# Fitting a minibinder to a bacterial macro domain

The target is a macro domain-containing protein from Alphaproteobacteria. Its site is a mostly helical surface where alanines and leucines lie among serine, threonine and charged residues.

Target sequence: MAISRRSGDLTLDDADLLVNAVNTVGVMGKGVALAFRHRWPGIMSSYQHACRTGGLTAGGCILLPLDDGRHWAALATKGHWRDPSRLEWIASGLATLALRARTAGILSIAIPPIGCGLGGLDWRDVAPLVAATLGAFDLRLYNAPF

Starting binder, 92 residues: LSEIRRILKEILKNGSPEDAISYIVKLYMRFVRRNRSSSSSSSSSSSSDDDDDFDDFDFDNLSSSASSSSSSAVRFWRMLFELLIKMAEEQA

Structure prediction before any mutation:
């Protein structure tokens, strides 16, 4: 499998699984999360339900359906959206993502540089984790600095 | 490695995939902390209102020069995460 570097709106990628970096309070207000909400406003209820019921916590990852038959991954990089991300949450979320994607038979993944924009983490610290956890997938890495 | 495999097997038998993930993440964080201890800290004294600080759990000093993280370290952790995933699939 190969890692492809890409630019632009990852919600337009044709990968089996589209990864969204989300919080656990149920808000998609900026960045990649806002792009998801704009393109698929109907995803908000299942995402918010998971936040309310504890099905999605910081460092967690769940797969939720899109209306086109694919899934998106809610990877919780934050608790409250104002707070920074933590690297341990990224590690836990990525490992959970890899397990759930493998179990679901997913072959291709589009992912942003999670935790690094609004979450404040340094991509130099996150990139090794992405490579270690997702390197076996057909990975489309969107808008990464390097 | 055989010790980690044994521990993962026990965790997956008696617990859950989430417990096994937690174990591997703890190992990764210890590795990361050890690497930071062996290299000089690049953190400066805070004198600004910047919001670019990572959280206080020791990760923001991890390896200020880690853009060149060793390819052998990535291969080791990739092998370890793949082992976890394969063992979790076999149990399920």
């Amino acid at each position: 499998m190969a890692i492809s570097r890409r630019s632009g709106d990852l919600t337009l990628d044709d990968a089996d699984l589209l990864v969204n970096a989300v919080n656990t309070v149920g808000v998609m207000g900026k960045g990649v999360a806002l792009a998801f909400r704009h393109r698929w406003p109907g995803i908000m209820s299942s995402y918010q339900h998971a936040c309310r019921t504890g099905g999605l916590t910081a460092g967690g990852c769940i797969l939720l359906p899109l209306d086109d038959g694919r899934h998106w991954a809610a990877l919780a990089t934050k608790g409250h959206w104002r707070d920074p991300s933590r690297l341990e949450w990224i590690a836990s979320g990525l490992a959970t993502l890899a397990l759930r994607a493998r179990t679901a038979g997913i072959l291709s993944i589009a992912i942003p540089p999670i935790g690094c924009g609004l979450g404040g983490l340094d991509w130099r610290d996150v990139a090794p984790l992405v490579a270690a956890t997702l390197g076996a997938f057909d990975l489309r890495l969107y808008n990464a600095p390097f | 490695l055989s010790e980690i495999r044994r521990i993962l097997k026990e965790i997956l038998k008696n617990g859950s995939p989430e417990d096994a993930i937690s174990y591997i993440v703890k190992l990764y964080m210890r590795f990361v902390r050890r690497n930071r201890s062996s290299s000089s800290s690049s953190s400066s004294s805070s004198s600004s209102d910047d919001d670019d600080d990572f959280d206080d759990f020791d990760f923001d000093n991890l390896s200020s020069s880690a853009s060149s993280s060793s390819s052998s370290a990535v291969r080791f952790w990739r092998m370890l995460f793949e082992l976890l995933i394969k063992m979790a699939e076999e149990q399920a």

Every structure and binding effect described here is computed rather than measured.

The binder meets the site with helices 2 and 5. Each mutant is made from, and compared with, the incumbent, the best design so far. Residues belong to the binder unless marked as the target's.

## The contact helices and their surroundings

Problem: What does Asp56Gln + Phe57Val do in helix 3 and the adjoining loop?

Solution: Predicted binding is about the same, and the incumbent stays. Neither position holds a steady target contact before or after, which probably makes the charge and the ring dispensable.

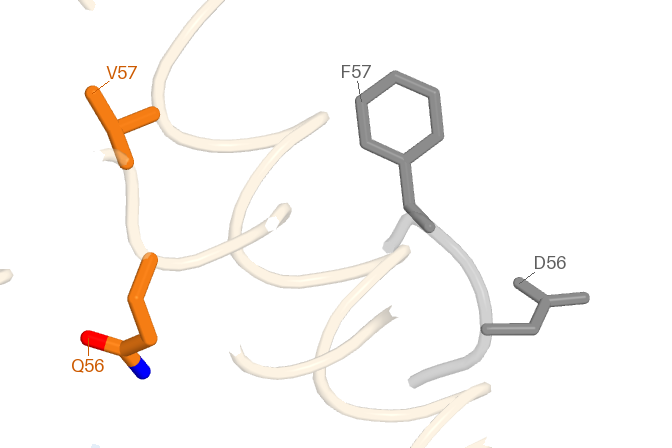
Asp56Gln + Phe57Val, with the old binder overlaid on the new pose, has old side chains in gray and new in orange; target residues, blue elsewhere, are too distant to draw. Throughout, dashed lines are the polar contacts of just the one model drawn; some don't hold up in repeat predictions, and the text doesn't count them.

Problem: How does Asp55Glu + Trp77Leu + Arg78Tyr fare?

Solution: Computed binding goes down sharply. In the incumbent, Arg78 lies against target Ala132 and hydrogen-bonds to the backbone of target Gly135, Trp77 grazes target Ala132, and Asp55 has no steady contact. The mutant cannot be placed reliably, so the two helix 5 mutations are only suspects.

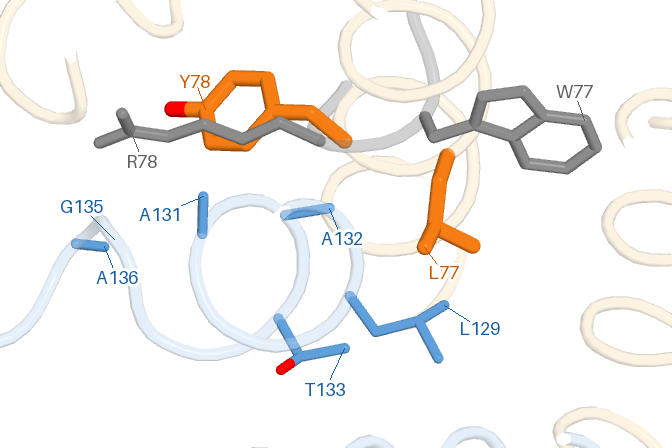
Trp77Leu + Arg78Tyr appears beside target Leu129, Ala132 and Gly135.

Problem: What follows from Ile21Tyr + Ser63Asn, in helices 2 and 4?

Solution: Predicted binding is far weaker, with no dependable pose. Ile21 normally rests on target Ala95 and Thr96, while Ser63 has no lasting partner. Tyrosine may be too bulky for that close fit.

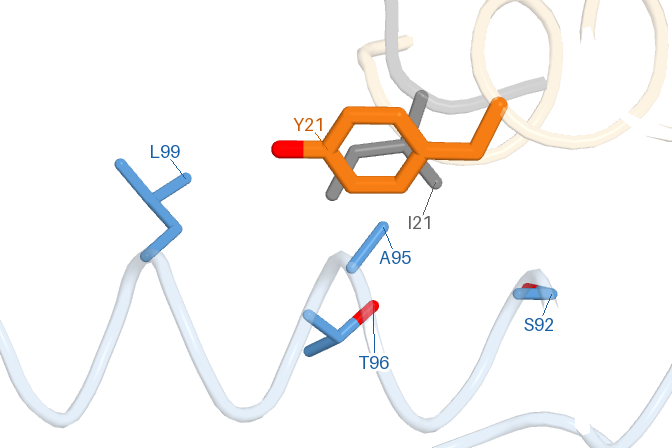
Ile21Tyr is shown with target Ser92, Ala95, Thr96 and Leu99.

Problem: What happens with the smaller side chains of Tyr28Val + Arg78Ser?

Solution: The mutant is predicted to bind more weakly. Val28 loses tyrosine's contact with target Leu129. Ser78 only brushes target Ala132 and lacks the hydrogen bond to target Gly135. The binder adopts a different pose, and either shortening could be responsible.

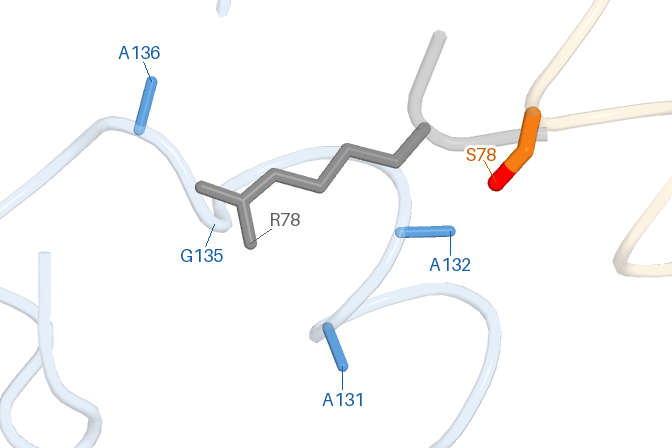
Arg78Ser is drawn near target Ala132 and Gly135.

Problem: Does Ser39Ala + Asp56Gln + Phe57Val change anything?

Solution: Computed binding holds roughly level, and the mutations are not kept. Like the other two sites, loop position 39 makes no steady target contact with either side chain.

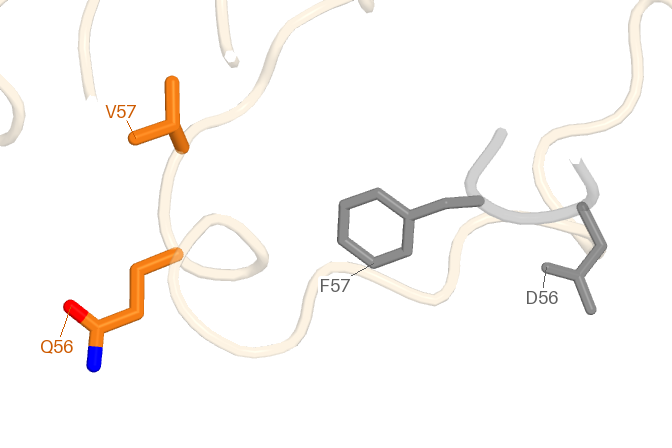
Asp56Gln + Phe57Val is shown with the old binder overlaid on the new pose and no target residue in range.

Problem: How does Phe54Val + Ser69Arg + Glu82Gln compare?

Solution: It roughly ties by the score, so the incumbent stays. Position 69 trades contact with target Pro128 for salt bridges to target Asp122 and Asp125. Position 82 trades its salt bridge to target Arg102 for hydrogen bonds to the backbone of target Ala132 and Thr133, while Glu89 picks up that arginine. Position 54 remains unengaged. Gains and losses may cancel.

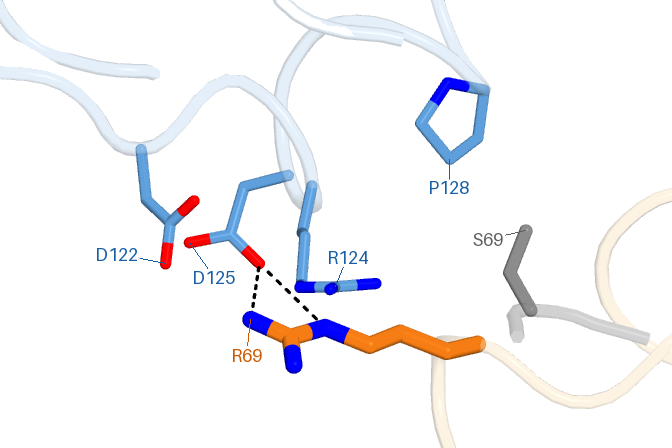
Ser69Arg appears with target Asp122, Arg124, Asp125 and Pro128.

## Along the alanine and leucine face

Problem: What is the effect of Asp53Tyr + Val74Ala + Trp77Leu?

Solution: Predicted binding is much weaker. Ala74 loses valine's contacts with target Pro128 and Ala131, although Leu77 settles against target Leu129 and Ala132. Position 53 has no steady partner either way. The pose shifts and Arg78 loses its hydrogen bond, suggesting a cost that spreads along helix 5.

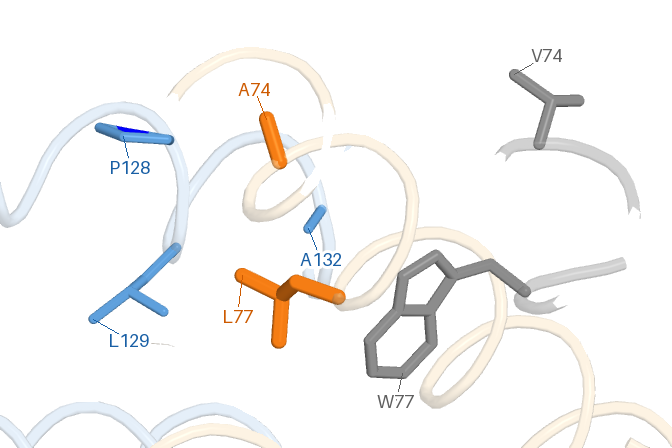
Val74Ala + Trp77Leu is shown near target Pro128, Leu129 and Ala132, with the old binder overlaid on the new pose.

Problem: What about the hydrophobic swaps Ile21Phe + Ile85Leu?

Solution: Computed binding falls steeply, leaving no trustworthy pose. The incumbent's Ile21 meets target Ala95 and Thr96, and Ile85 meets target Ala98, Leu99 and Arg102. Both replacements are nonpolar, so shape probably matters at one position or both.

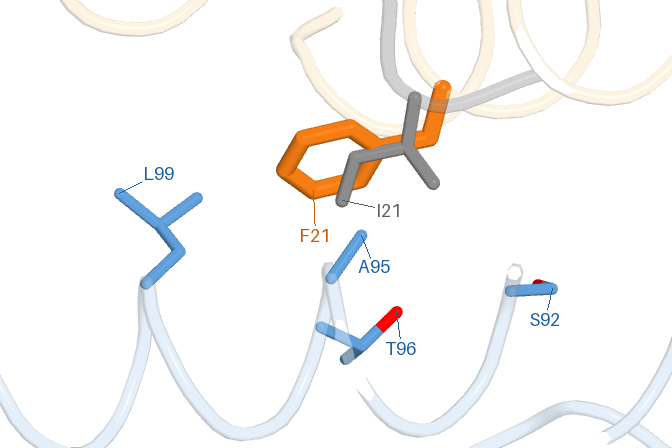
Ile21Phe is drawn with target Ser92, Ala95, Thr96 and Leu99.

Problem: Where does Tyr28Arg + Phe59Ile + Glu89Tyr land?

Solution: It is far inferior by the score, and its placement is uncertain. Beforehand, Tyr28 touches target Leu129, Glu89 skims target Arg102 and Thr103, and Phe59 has no steady contact. A charge beside leucine may be costly, but the three effects cannot be separated.

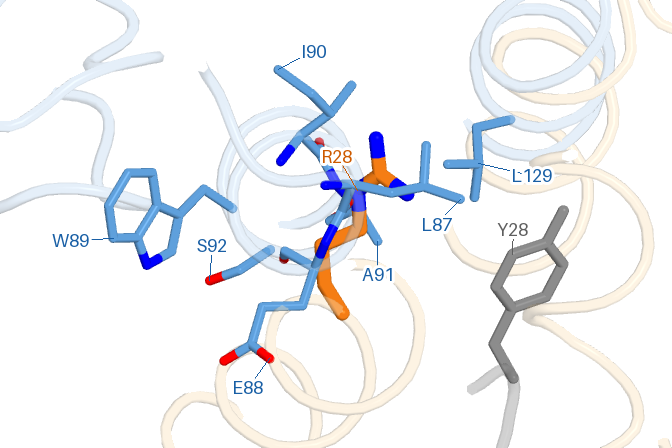
Tyr28Arg, overlaid on the incumbent's pose, appears near target Leu87, Ala91 and Leu129.

Problem: What does Tyr28Phe + Val74Ala do?

Solution: Predicted binding is stronger, and this mutant becomes the incumbent. Phe28 keeps target Leu129 and adds target Leu87 and Ala91, a nonpolar patch that plausibly suits a ring without a hydroxyl. Ala74 retains only target Pro128.

As the pose shifts, Ile21 reaches target Leu99 and Trp77 reaches target Ala91 and Ala95, while Arg78 leaves target Gly135 and Phe81 leaves target Ala132. Neither mutation can take sole credit.

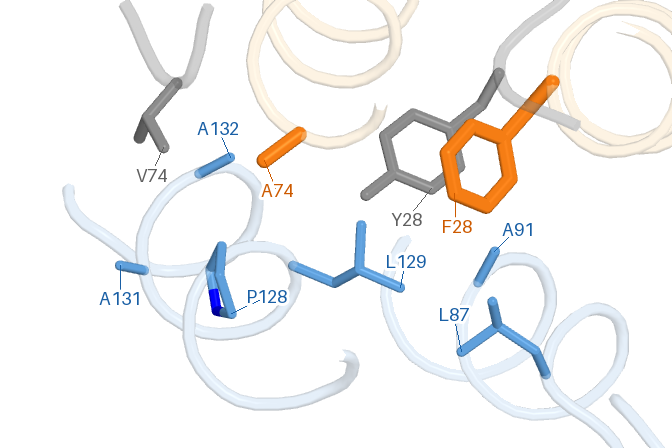
Tyr28Phe + Val74Ala is shown with target Leu87, Ala91, Pro128 and Leu129.

Problem: How does the new incumbent respond to Phe28Ile + Val32Met in helix 2?

Solution: Computed binding goes far down. Met32 leans on target Leu87, which valine only grazes, but Ile28 holds none of the ring's three contacts. The longer neighbor apparently cannot make up for them.

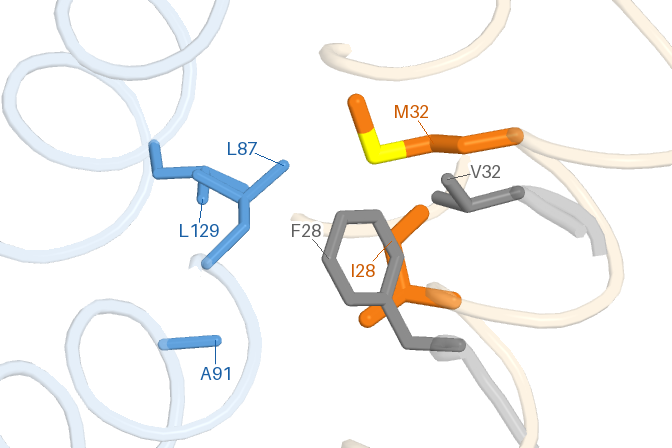
Phe28Ile + Val32Met appears beside target Leu87, Ala91 and Leu129.

Problem: What comes of Pro17Val + Phe81Asp, one in each contact helix?

Solution: The mutant is predicted to bind far more weakly and has no reliable pose. In the incumbent, Pro17 just reaches target Leu99, whereas Phe81 covers target Ala95, Ala98 and Thr133. Aspartate would remove that cover and put a charge on a largely nonpolar surface, a likely penalty.

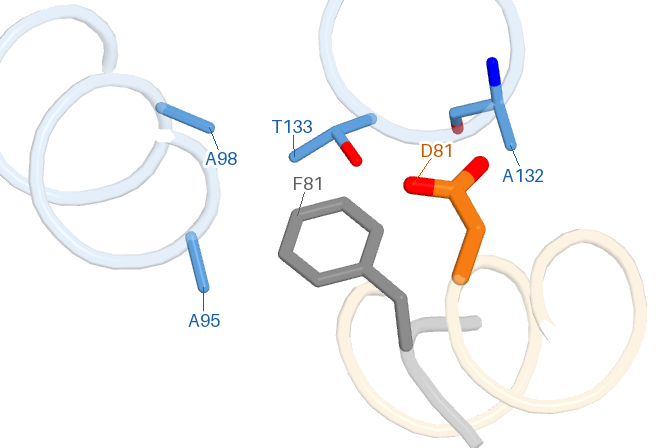
Phe81Asp, overlaid on the incumbent's pose, is drawn with target Ala95, Ala98, Ala132 and Thr133.

Problem: How does Ile21Asn + Arg36Gln + Ile85Leu perform?

Solution: Predicted binding is much weaker, with the pose unresolved. The incumbent's Ile21 spans target Ser92, Ala95, Thr96 and Leu99, Ile85 touches target Arg102, and Arg36 has no steady partner. Asparagine may be too polar here, though Ile85Leu could also contribute.

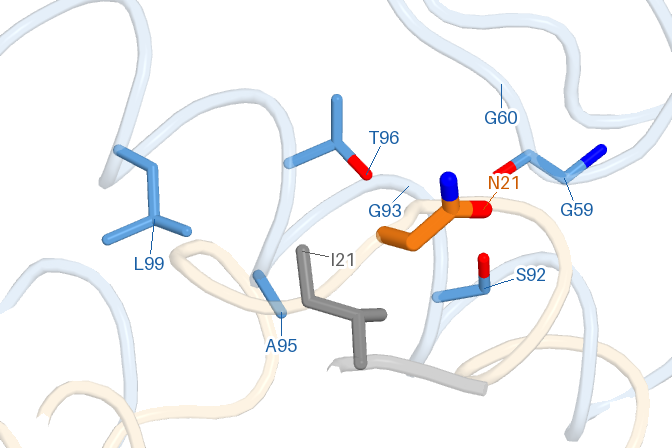
Ile21Asn, overlaid on the incumbent's pose, appears near target Ser92, Ala95, Thr96 and Leu99.

Problem: What results from Glu18Leu + Phe28Ala?

Solution: It is greatly inferior by the score. Leu18 touches target Thr96 but gives up the salt bridge to target Arg100, and Ala28 loses the ring's contacts. Both losses along helix 2 plausibly matter.

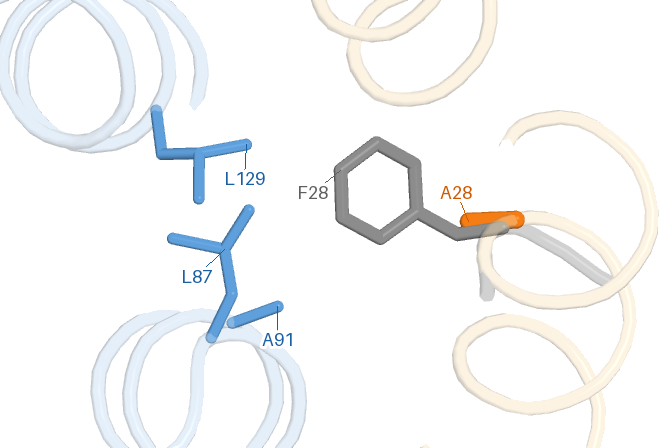
Phe28Ala is shown with target Leu87, Ala91 and Leu129.

Problem: And Ile21Trp + Phe81His?

Solution: Computed binding drops heavily, and no convincing pose emerges. The original side chains both meet target Ala95, from different helices. Tryptophan may crowd that shared surface, while histidine makes it more polar.

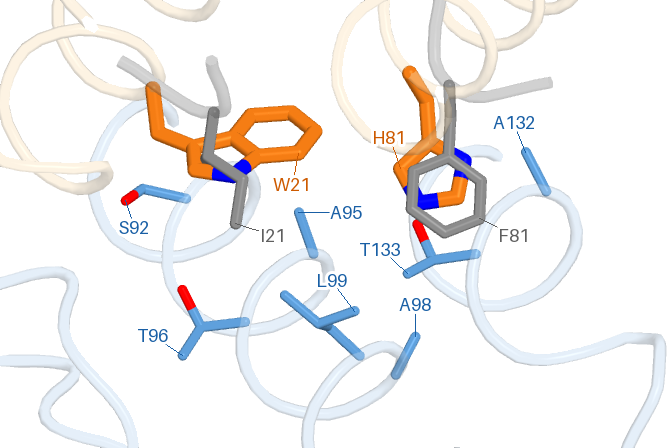
Ile21Trp + Phe81His is drawn with target Ala95, Ala98, Leu99 and Thr133.

## The edges of the site

Problem: What does Glu3Gly + Ser70Arg + Ala88Val do in helices 1 and 5?

Solution: The mutant is predicted to bind more tightly and becomes the incumbent. Where Ser70 simply touches target Asp125, Arg70 forms salt bridges with target Asp122 and Asp125 and lies along target Arg124. Val88 gains a faint contact with target Leu99, and position 3 stays unengaged. Charge pairing is the likeliest explanation, although Ser70Arg is never tested alone.

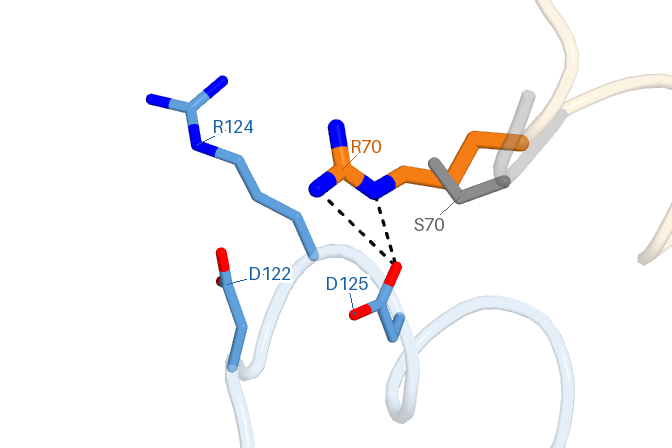
Ser70Arg appears with target Asp122, Arg124 and Asp125.

## What this target wants

The best design carries Glu3Gly + Tyr28Phe + Ser70Arg + Val74Ala + Ala88Val. Its interface is modelled with confidence, and its predicted binding is far stronger than the starting binder's.

Final sequence: LSGIRRILKEILKNGSPEDAISYIVKLFMRFVRRNRSSSSSSSSSSSSDDDDDFDDFDFDNLSSSASSSRSSAARFWRMLFELLIKMVEEQA

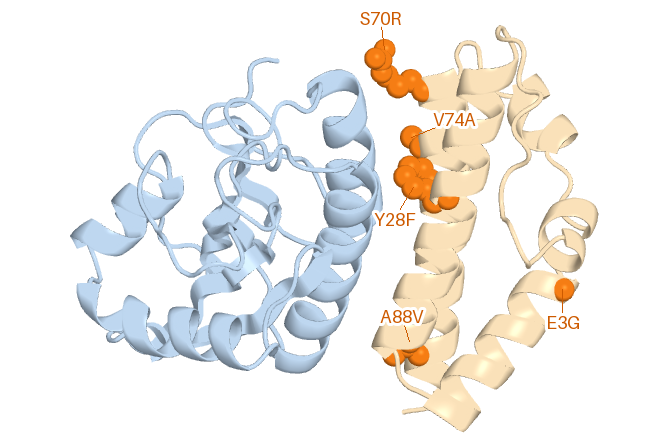
The whole complex shows the target in pale blue, the binder in pale orange and the mutated side chains as orange spheres.

The predictions favor a closely fitted hydrophobic center: Ile21 against target Ala95 and Leu99, Phe28 across target Leu87, Ala91 and Leu129, and the rings of Trp77 and Phe81 over the target's alanines. Val25, Met29 and Ile85 extend the packing, and Trp77 also hydrogen-bonds to target Thr133.

Around that center, the favored design pairs opposite charges: Glu18 with target Arg100, Arg33 with target Glu88, Glu89 with target Arg102, and Arg70 with target Asp122 and Asp125. Such pairs guarantee nothing, since the mutant carrying Arg69 reaches the same aspartates and only ties.

Because mutations always come in groups, lessons about single positions are inferences. Still, the predictions favor avoiding aromatic or polar replacements at 21, nonaromatic side chains at 28, leucine at 77, and polar or charged residues at 81.